# An antibody Fv against a Methanoculleus PBS lyase

The target is a PBS lyase from Methanoculleus, or possibly one domain of it. The binding site lies on helices, where hydrophobic side chains and small residues sit among arginines and glutamates.

Target sequence: MPTIDEIDTMRDARDVDGLIRALADPDEFVRSQAALSLGTLADPRAEEPLARVKSEDPSASVREAAATAHRWVVGRLREIEATR

Starting Fv: VH: DVQLQESGPSLVKPSQTLSLTCSVTGDSVSLDDWSWIRKFPGNRLEYMGYVDSDGDTSYNPSLKSRISITRDTSKNQYYLDLNSVTTEDTATYYCANWNLQYWGQGTLVTVSA VL: DIVLTQSPATLSVTPGNSVSLSCRASQSVSQFLHWYQQKSHESPRLLIKFVSQSVSGIPSRFSGSGSGTDFTLSINSVETEDFGMYFCQQSMKEPSTFGGGTKLEIK

This is the structural model for those sequences.
């Protein structure tokens, strides 16, 4: 079960799979921090998991964090597509 | 090489509607979110709102029902309408993309009787 | 609205010296804090995104640090083309907000 510092370490290491797993953590602050970290990385793998969390998470603050993060992932996807 | 260009009047009378156009090249207005920002005398920046890729809008509550942001995807343009202006709406108006990486050159609009 | 407070309001520096500009948020904005430069008669230019991420075309002498509520833009070895206004912006919570700016002027 990661701490907030471990979430920051995952972000710095670009451990996208670890951050996606943290979206299911029982602690809402861990889920929120994981969502926001995925937003700053903007890796396309996070699109579907963040979409689910923003609509389904029981915590309003986690849903808000996931919505913010999801917008940045979608923006990155548009940038990748535009440069093809 | 996304480029944005504001156009519209530089002088508007109080109680009138301020209407501006942003012309976009190098990207499609229908595929992204597009913003309006203004800078008051004294260097205060205010985020006004955006129109998203679905055509839905989000507005700064400080502007209440005075603001309307619309788009015309066939012209690759989006627009700002600000109703019932006062001298306090005097500012340089910028259009910008969703993450504020690309900005127009800005257009000064003065509200004066 | 989340208030961003920038300090100092004005910073005078001799070219070649390094400076730091402060931005403080009224509540946590996590890593969703960005820095812009605006020179006279120009549009804002994005310098740093997400506190510390580089932006293509921006000189490496610009760097950022901080988290949560306290953020810093650092300019190592200031050059004469660096003078102008610097703004922070949060994108954590709508409406997005900007700091009041720091004017960097050449001593």
């Amino acid at each position: 079960m990661p701490t907030i510092d471990e979430i920051d370490t995952m972000r710095d290491a670009r451990d996208v799979d670890g951050l996606i797993r943290a979206l299911a953590d029982p602690d809402e602050f861990v889920r929120s921090q994981a969502a926001l970290s995925l937003g700053t990385l903007a890796d396309p793998r996070a699109e579907e998991p963040l979409a689910r969390v923003k609509s389904e998470d029981p915590s309003a603050s986690v849903r808000e964090a996931a919505a913010t993060a999801h917008r940045w992932v979608v923006g990155r996807l548009r940038e990748i597509e535009a440069t093809r | 090489d996304v480029q944005l260009q504001e156009s519209g009047p530089s002088l508007v009378k109080p109680s009138q509607t301020l209407s501006l156009t942003c012309s976009v090249t190098g990207d499609s207005v229908s595929l992204d979110d597009w913003s309006w920002i203004r800078k008051f005398p004294g260097n205060r920046l205010e985020y006004m709102g955006y129109v998203d890729s679905d055509g839905d809008t989000s507005y700064n509550p400080s502007l209440k029902s005075r603001i309307s942001i619309t788009r015309d995807t066939s012209k690759n343009q989006y627009y700002l309408d600000l109703n019932s202006v006062t001298t306090e709406d005097t500012a340089t108006y910028y259009c910008a993309n969703w993450n504020l990486q690309y900005w127009g050159q800005g257009t000064l609009v003065t509200v004066s009787a | 609205d989340i208030v961003l407070t920038q300090s100092p309001a004005t910073l005078s520096v001799t070219p070649g010296n390094s400076v730091s500009l402060s931005c403080r948020a009224s509540q946590s904005v996590s890593q969703f804090l960005h820095w812009y430069q605006q020179k006279s008669h120009e549009s804002p230019r994005l310098l740093i995104k997400f506190v510390s991420q580089s932006v293509s075309g921006i000189p490496s002498r610009f760097s950022g640090s901080g988290s949560g509520t306290d953020f810093t833009l650092s300019i190592n070895s200031v050059e004469t083309e660096d003078f102008g206004m610097y703004f922070c912006q949060q994108s954590m919570k709508e409406p997005s907000t900007f700091g009041g700016g720091t004017k960097l002027e050449i001593k």

Numbering is sequential along each chain and follows no antibody scheme. All structures and outcomes here are computed predictions, untested by experiment.

In the starting model, heavy Trp98 and Asn99 and light Phe32, His34 and Phe50 gather around target Trp72. Heavy Asp32 forms a salt bridge with target Arg78, and light Glu94 forms one with target Arg71. Each trial mutates the best design so far, called the reference, and is compared with it.

## Trial 1: heavy S53W

The modeled complex suggests that heavy S53W leaves binding about unchanged. Ser53 in CDR-H2 has no steady target contact, whereas tryptophan reaches target Arg78. The bridge from light Glu94 to target Arg71 disappears, perhaps offsetting that gain. The starting design remains the reference.

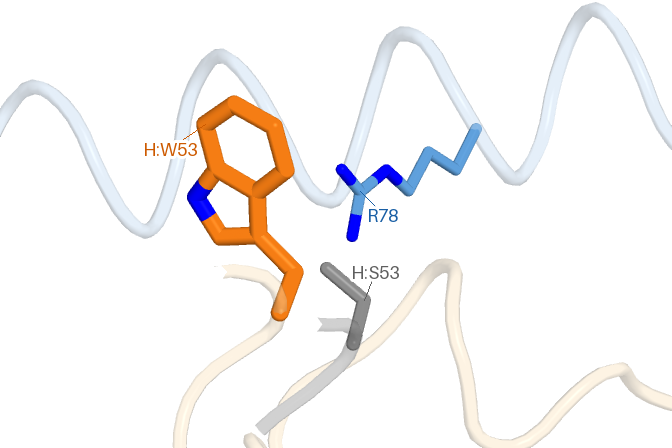
Heavy S53W beside target Arg78, with the old side chain gray, the new one orange and the target's residues blue. Throughout, dashed lines are the polar contacts of just the one model drawn; the text goes by what most predictions agree on, which may be fewer bonds.

## Trial 2: heavy S53R/light Q53E

Heavy S53R/light Q53E is predicted to bind more strongly than the reference. Heavy Arg53 rests against target Val74, a reminder that arginine offers a long packing surface as well as a charge. In CDR-L2, light Glu53 gives up glutamine's hydrogen bond to the target Thr40 backbone.

Elsewhere, light Ser91 meets target Trp72, while heavy Trp98 reaches target Arg76. Light Lys49 also nears that arginine, despite their like charges, and light Glu94 loses its salt bridge. Added packing may explain the gain, but neither mutation can take sole credit. Both are carried forward.

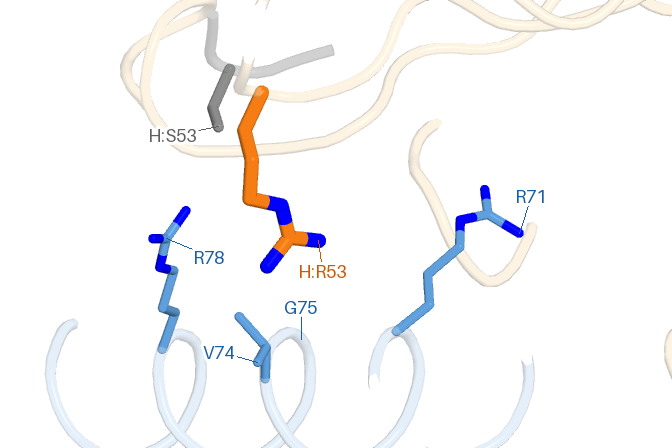
Heavy S53R with target Arg71, Val74, Gly75 and Arg78.

## Trial 3: heavy L31E

For heavy L31E, the prediction is no real difference. This CDR-H1 position hydrogen-bonds to target Arg78 through its backbone. Glutamate keeps that bond and adds packing and a salt bridge with the same arginine. The ion pair may only repay the cost of taking its charges out of water. Leu31 stays.

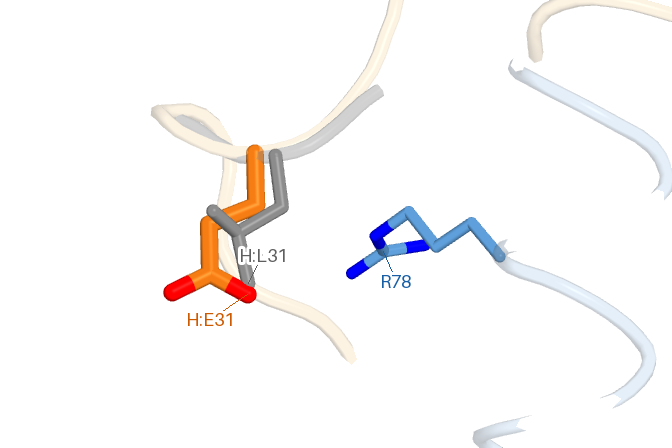
Heavy L31E with target Arg78.

## Trial 4: light S91D

Against the reference, light S91D roughly ties on predicted affinity. Ser91 in CDR-L3 touches target Trp72, and aspartate adds a hydrogen bond while preserving the contact. Partly burying a carboxylate may cancel the benefit, and the mutation is not kept.

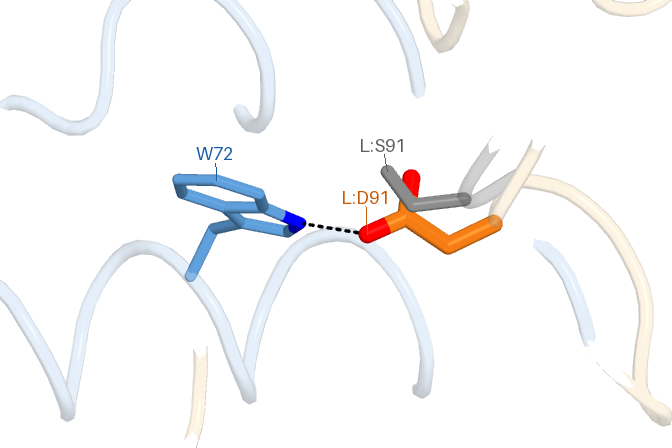
Light S91D with target Trp72.

## Trial 5: heavy W98N

With heavy W98N, the binder is expected to engage the target far less readily. Trp98 in CDR-H3 spreads across target Trp72, Gly75, Arg76 and Glu79. Asparagine instead contacts target Arg71, hydrogen-bonding to its backbone and side chain, and light Gln31 loses touch with target Arg11.

New polar links form from light Lys49 to target Glu79 and from light Ser91 to target Trp72. They apparently cannot replace a broad ring lying where a glycine leaves the helix surface open. Trp98 stays.

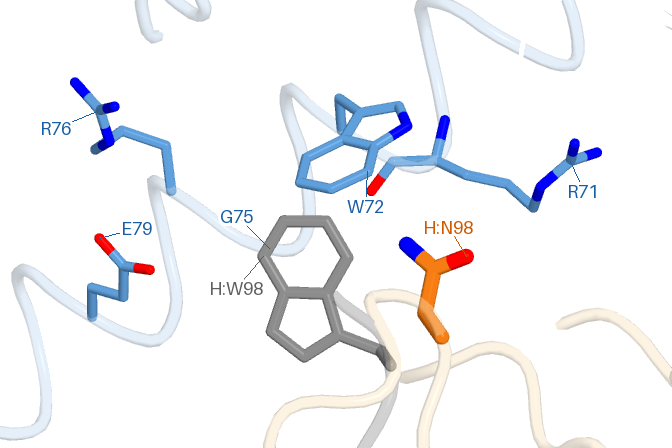
Heavy W98N with target Arg71, Trp72, Gly75, Arg76 and Glu79.

## Trial 6: heavy W98F/light M92L

Following heavy W98F/light M92L, predicted binding is weaker. Phenylalanine contacts target Arg71 and Trp72 but misses Gly75, Arg76 and Glu79. In CDR-L3, leucine retains methionine's contact with target Leu36 but loses the hydrogen bond from its own backbone to target Thr68.

Heavy Tyr50 and light Glu94 gain polar contacts with target Arg71, without rescuing the pair. The smaller ring is a plausible cause, although either mutation could contribute. Neither is kept.

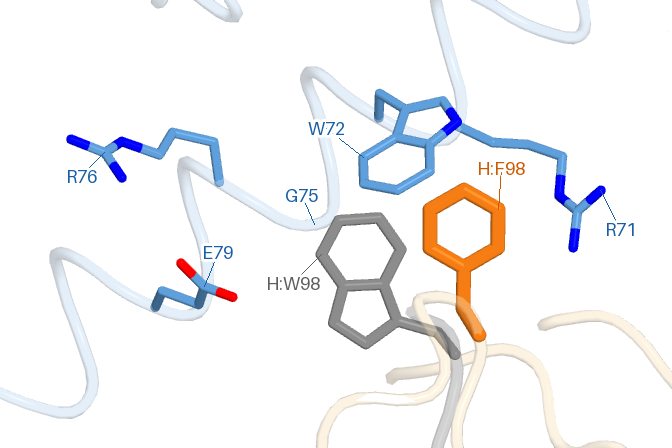
Heavy W98F with target Arg71, Trp72, Gly75, Arg76 and Glu79.

## Trial 7: light F50L

The modeled complex suggests that light F50L tightens binding relative to the reference. Both side chains at this CDR-L2 position lie against target Thr40 and Trp72, and light Ser91 loses its contact with that tryptophan. The contacts do not explain the gain, though leucine may fit the space more comfortably. F50L joins the reference.

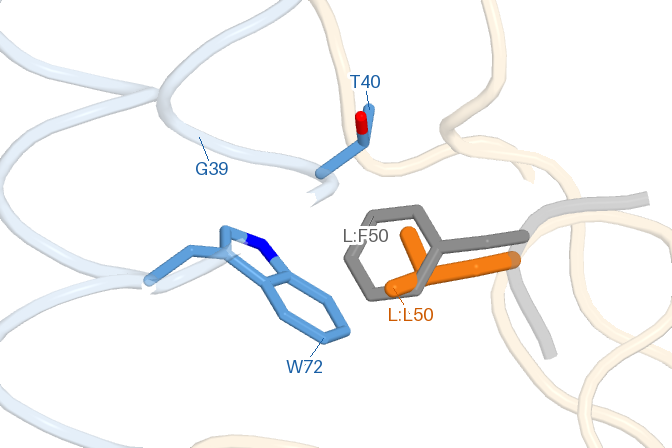
Light F50L with target Gly39, Thr40 and Trp72.

## Trial 8: heavy D33T

Heavy D33T, compared with the reference, is computed to bind more weakly. Asp33 in CDR-H1 forms a salt bridge with target Arg71, which neutral threonine merely touches. Heavy Tyr50 and Trp98 pick up contacts with that arginine, but heavy Leu31 lets go of target Arg78 and light Phe32 of target Thr40. The lost charge pair is a likely cause, and Asp33 stays.

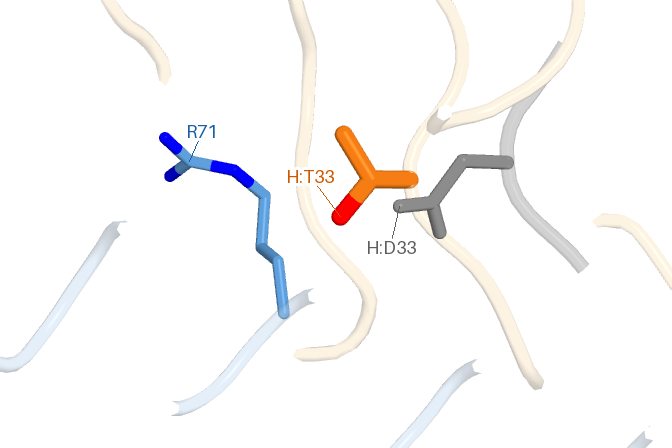
Heavy D33T with target Arg71.

## Trial 9: light F32Y

For light F32Y, the prediction is better binding. Phe32 in CDR-L1 nestles among target Leu36, Gly39, Thr40, Thr68 and Trp72. Tyrosine preserves all of this and adds a hydrogen bond to the target Leu36 backbone. The heavy Trp98 backbone also gains a bond to target Arg71.

A hydroxyl on a ring that is already seated can bond with little further loss of freedom, which may be why it helps. F32Y is carried forward.

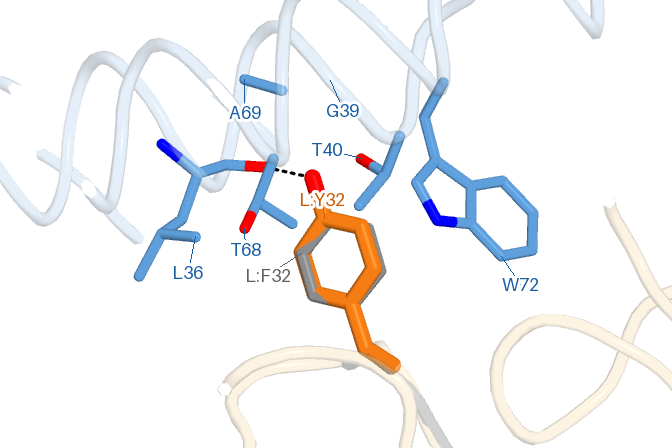
Light F32Y with target Leu36, Gly39, Thr40, Thr68, Ala69 and Trp72.

## Trial 10: light M92Y

Against the reference, light M92Y loses on predicted affinity. Tyrosine still touches target Leu36, but its backbone no longer bonds to target Thr68, and neighboring light Lys93 leaves target Glu64. Leucine lost the same bond in trial 6, so flexible, unbranched methionine may let the loop settle best. Met92 stays.

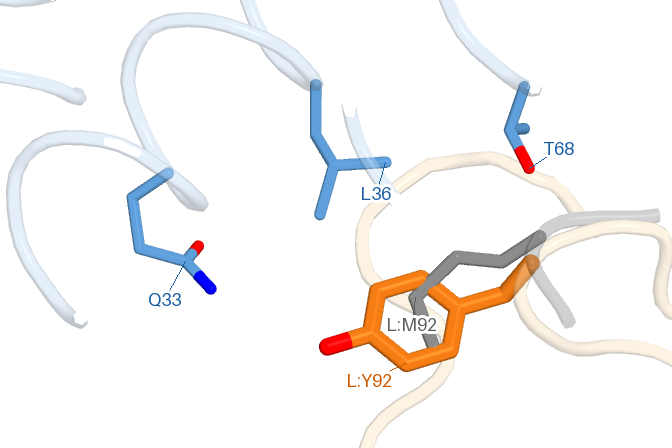
Light M92Y with target Gln33, Leu36 and Thr68.

## Trial 11: heavy D33N/light S30E

With heavy D33N/light S30E, the binder is expected to bind less readily. Asparagine resembles aspartate in shape but lacks its charge, and only grazes target Arg71. In CDR-L1, Glu30 trades serine's contact with target Leu36 for a hydrogen bond to target Gln33, and sits near the negative target Asp8.

Heavy Trp98 also loses its backbone bond to target Arg71 and its contact with target Arg76. Both the missing salt bridge and the new repulsion could matter. Neither mutation is kept.

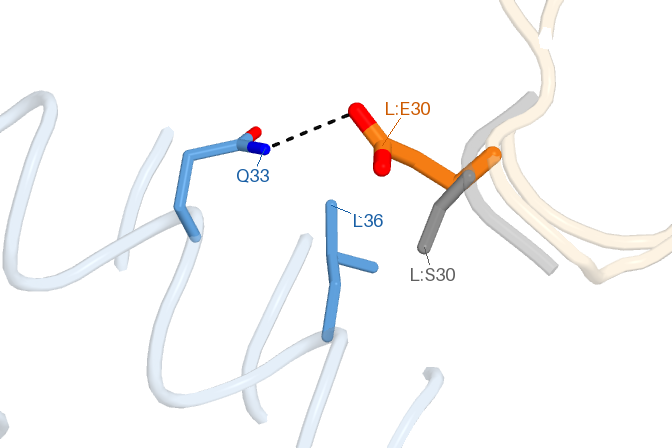
Light S30E with target Gln33 and Leu36.

## Trial 12: heavy D33Y/light Q31D

Following heavy D33Y/light Q31D, predicted binding is far weaker. Tyrosine lies against target Arg71 but cannot form the salt bridge. Gln31 in CDR-L1 contacts target Arg11 and Thr40, whereas the shorter aspartate only brushes Thr40.

Heavy Trp98 loses its backbone bond and its reach to target Glu79, and light Lys93 leaves target Glu64. A new bond from light Tyr32 to the target Thr40 backbone evidently does not compensate. The pair is dropped.

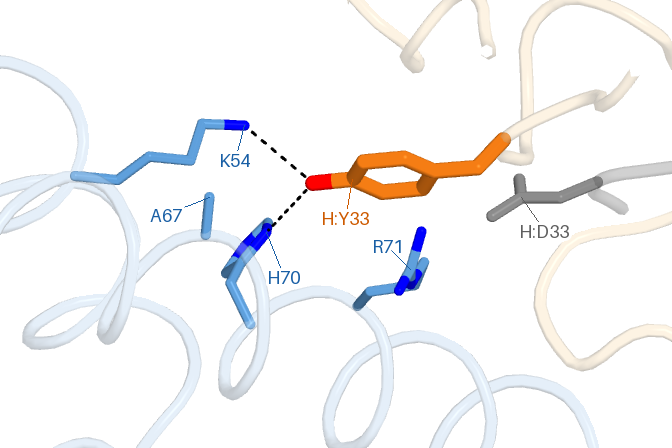
Heavy D33Y with target Lys54, Ala67, His70 and Arg71.

## Trial 13: heavy D32L/Y50P

The modeled complex suggests that heavy D32L/Y50P makes little difference to binding. Leu32 in CDR-H1 replaces the salt bridge to target Arg78 with simple packing, and Pro50 in CDR-H2 gives up tyrosine's contact with target Arg71. Heavy Leu31 and Trp98 lose their backbone bonds, while light Glu94 gains one to the like-charged target Glu64.

The contacts do not readily explain the tie, but it suggests that this bridge to target Arg78 is dispensable. The reference is unchanged.

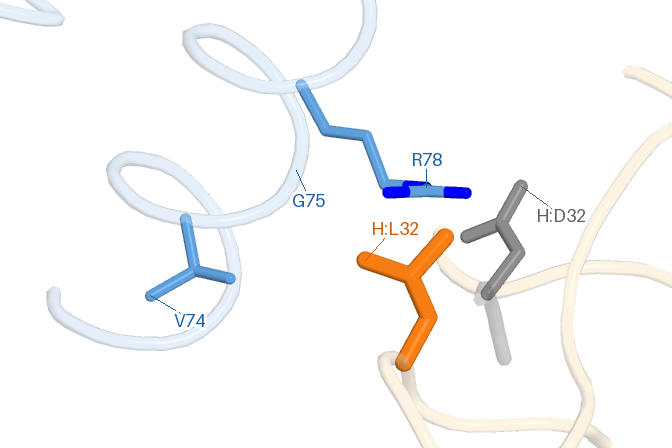
Heavy D32L with target Val74, Gly75 and Arg78.

## Trial 14: heavy D33Y

Heavy D33Y alone is computed to bind more weakly than the reference. Contact with target Arg71 again survives without the salt bridge, and heavy Trp98 again loses its backbone bond and its contact with target Glu79. The penalty is smaller than in trial 12, implying that light Q31D adds harm of its own there. Asp33 stays.

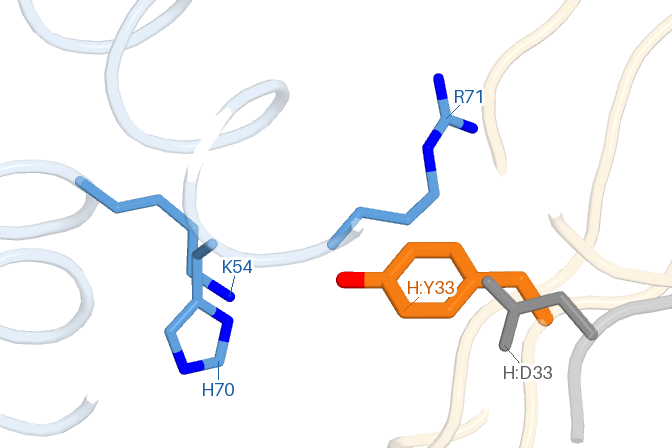
Heavy D33Y with target Lys54, His70 and Arg71.

## Trial 15: light K49A

For light K49A, the prediction is essentially no change. This framework lysine lies close to target Arg76, and alanine removes the like charge while leaving almost no contact. Water or the nearby light Glu53 may already soften the repulsion. Lys49 stays.

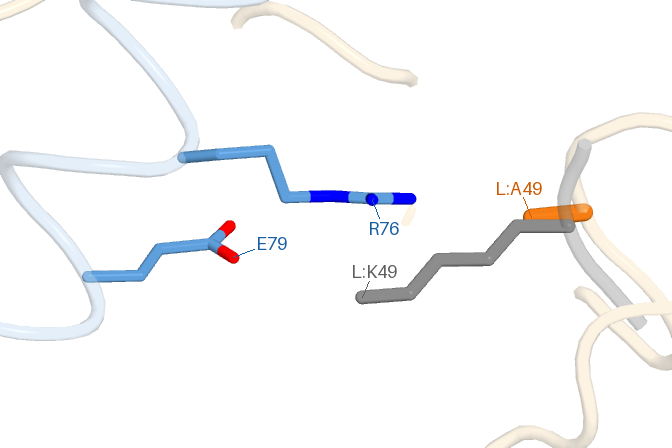
Light K49A with target Arg76 and Glu79.

## Trial 16: heavy L31E

Against a reference that now includes light F50L/F32Y, heavy L31E about ties on predicted affinity. Glutamate keeps the backbone bond to target Arg78 and exchanges leucine's packing for a salt bridge. Heavy Asp33 loses packing against target Arg71, as does heavy Trp98 against target Glu79. As in trial 3, the extra charge brings no clear benefit and is not kept.

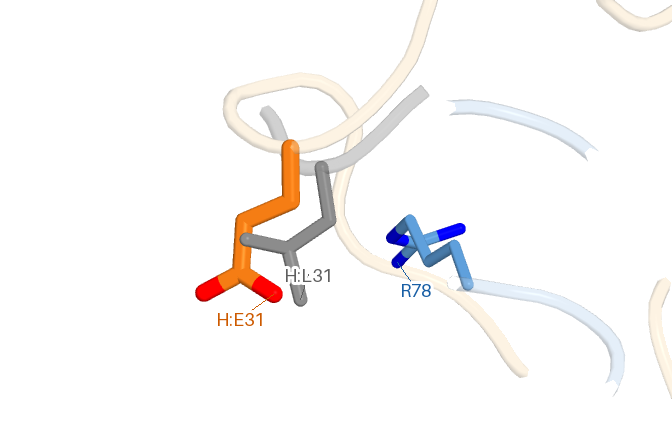
Heavy L31E with target Arg78.

## Trial 17: heavy L31I

With heavy L31I, the binder is expected to bind much as before. Isoleucine still rests against target Arg78, although the backbone hydrogen bond is lost. That bond appears to contribute little, and the reference keeps Leu31.

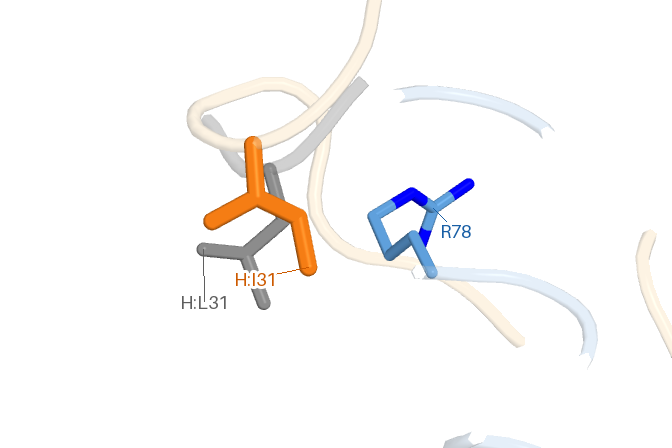
Heavy L31I with target Arg78.

## Trial 18: light L50Y

Following light L50Y, predicted binding is far weaker. Leucine sits against target Thr40 and Trp72, but the tyrosine variant cannot be placed reliably on the target, so its contacts are unknown. Leucine outranking both phenylalanine and tyrosine would fit a cramped space with no room for an added hydroxyl, though this is only an inference. Leu50 stays.

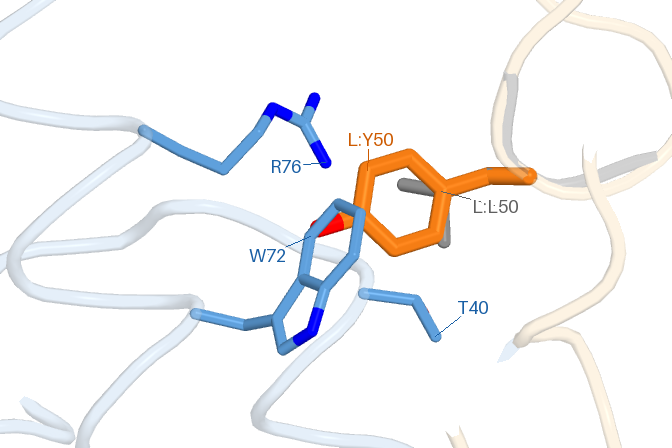
Light L50Y laid onto the earlier design's pose, with target Thr40, Trp72 and Arg76.

## The final design

The best design overall comes from trial 9 and carries heavy S53R with light F32Y/F50L/Q53E. It is predicted to bind far better than the start, and its interface is modeled with confidence. In this model, light Glu53 forms a salt bridge with target Arg76.

Final Fv: VH: DVQLQESGPSLVKPSQTLSLTCSVTGDSVSLDDWSWIRKFPGNRLEYMGYVDRDGDTSYNPSLKSRISITRDTSKNQYYLDLNSVTTEDTATYYCANWNLQYWGQGTLVTVSA VL: DIVLTQSPATLSVTPGNSVSLSCRASQSVSQYLHWYQQKSHESPRLLIKLVSESVSGIPSRFSGSGSGTDFTLSINSVETEDFGMYFCQQSMKEPSTFGGGTKLEIK

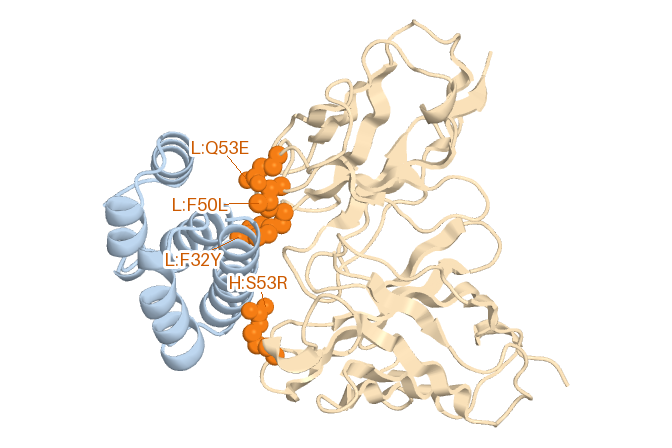
The whole final complex, with the target pale blue, the binder pale orange and the side chains that differ from the start as orange spheres.

## What this target wants from a binder

The predictions favor well-fitted packing around target Trp72. That means a broad tryptophan at heavy 98, a compact leucine at light 50, and a tyrosine at light 32 that also bonds to the target backbone. Beside this core, they favor aspartate at heavy 33 to pair with target Arg71, methionine at light 92, and probably glutamine at light 31. Heavy Arg53 and light Glu53 are favored as a pair, with their separate shares unknown.

The changes to avoid are shrinking heavy 98, neutralizing heavy 33, and putting tyrosine at light 50 or 92. Acidic residues at light 30 and 31 are also suspect, though each appears only in combination. Heavy 31 and 32, facing target Arg78, and light 49 seem tolerant. On this surface an extra salt bridge or hydrogen bond does not by itself improve predicted binding, so the core packing and the charge pair with target Arg71 come first.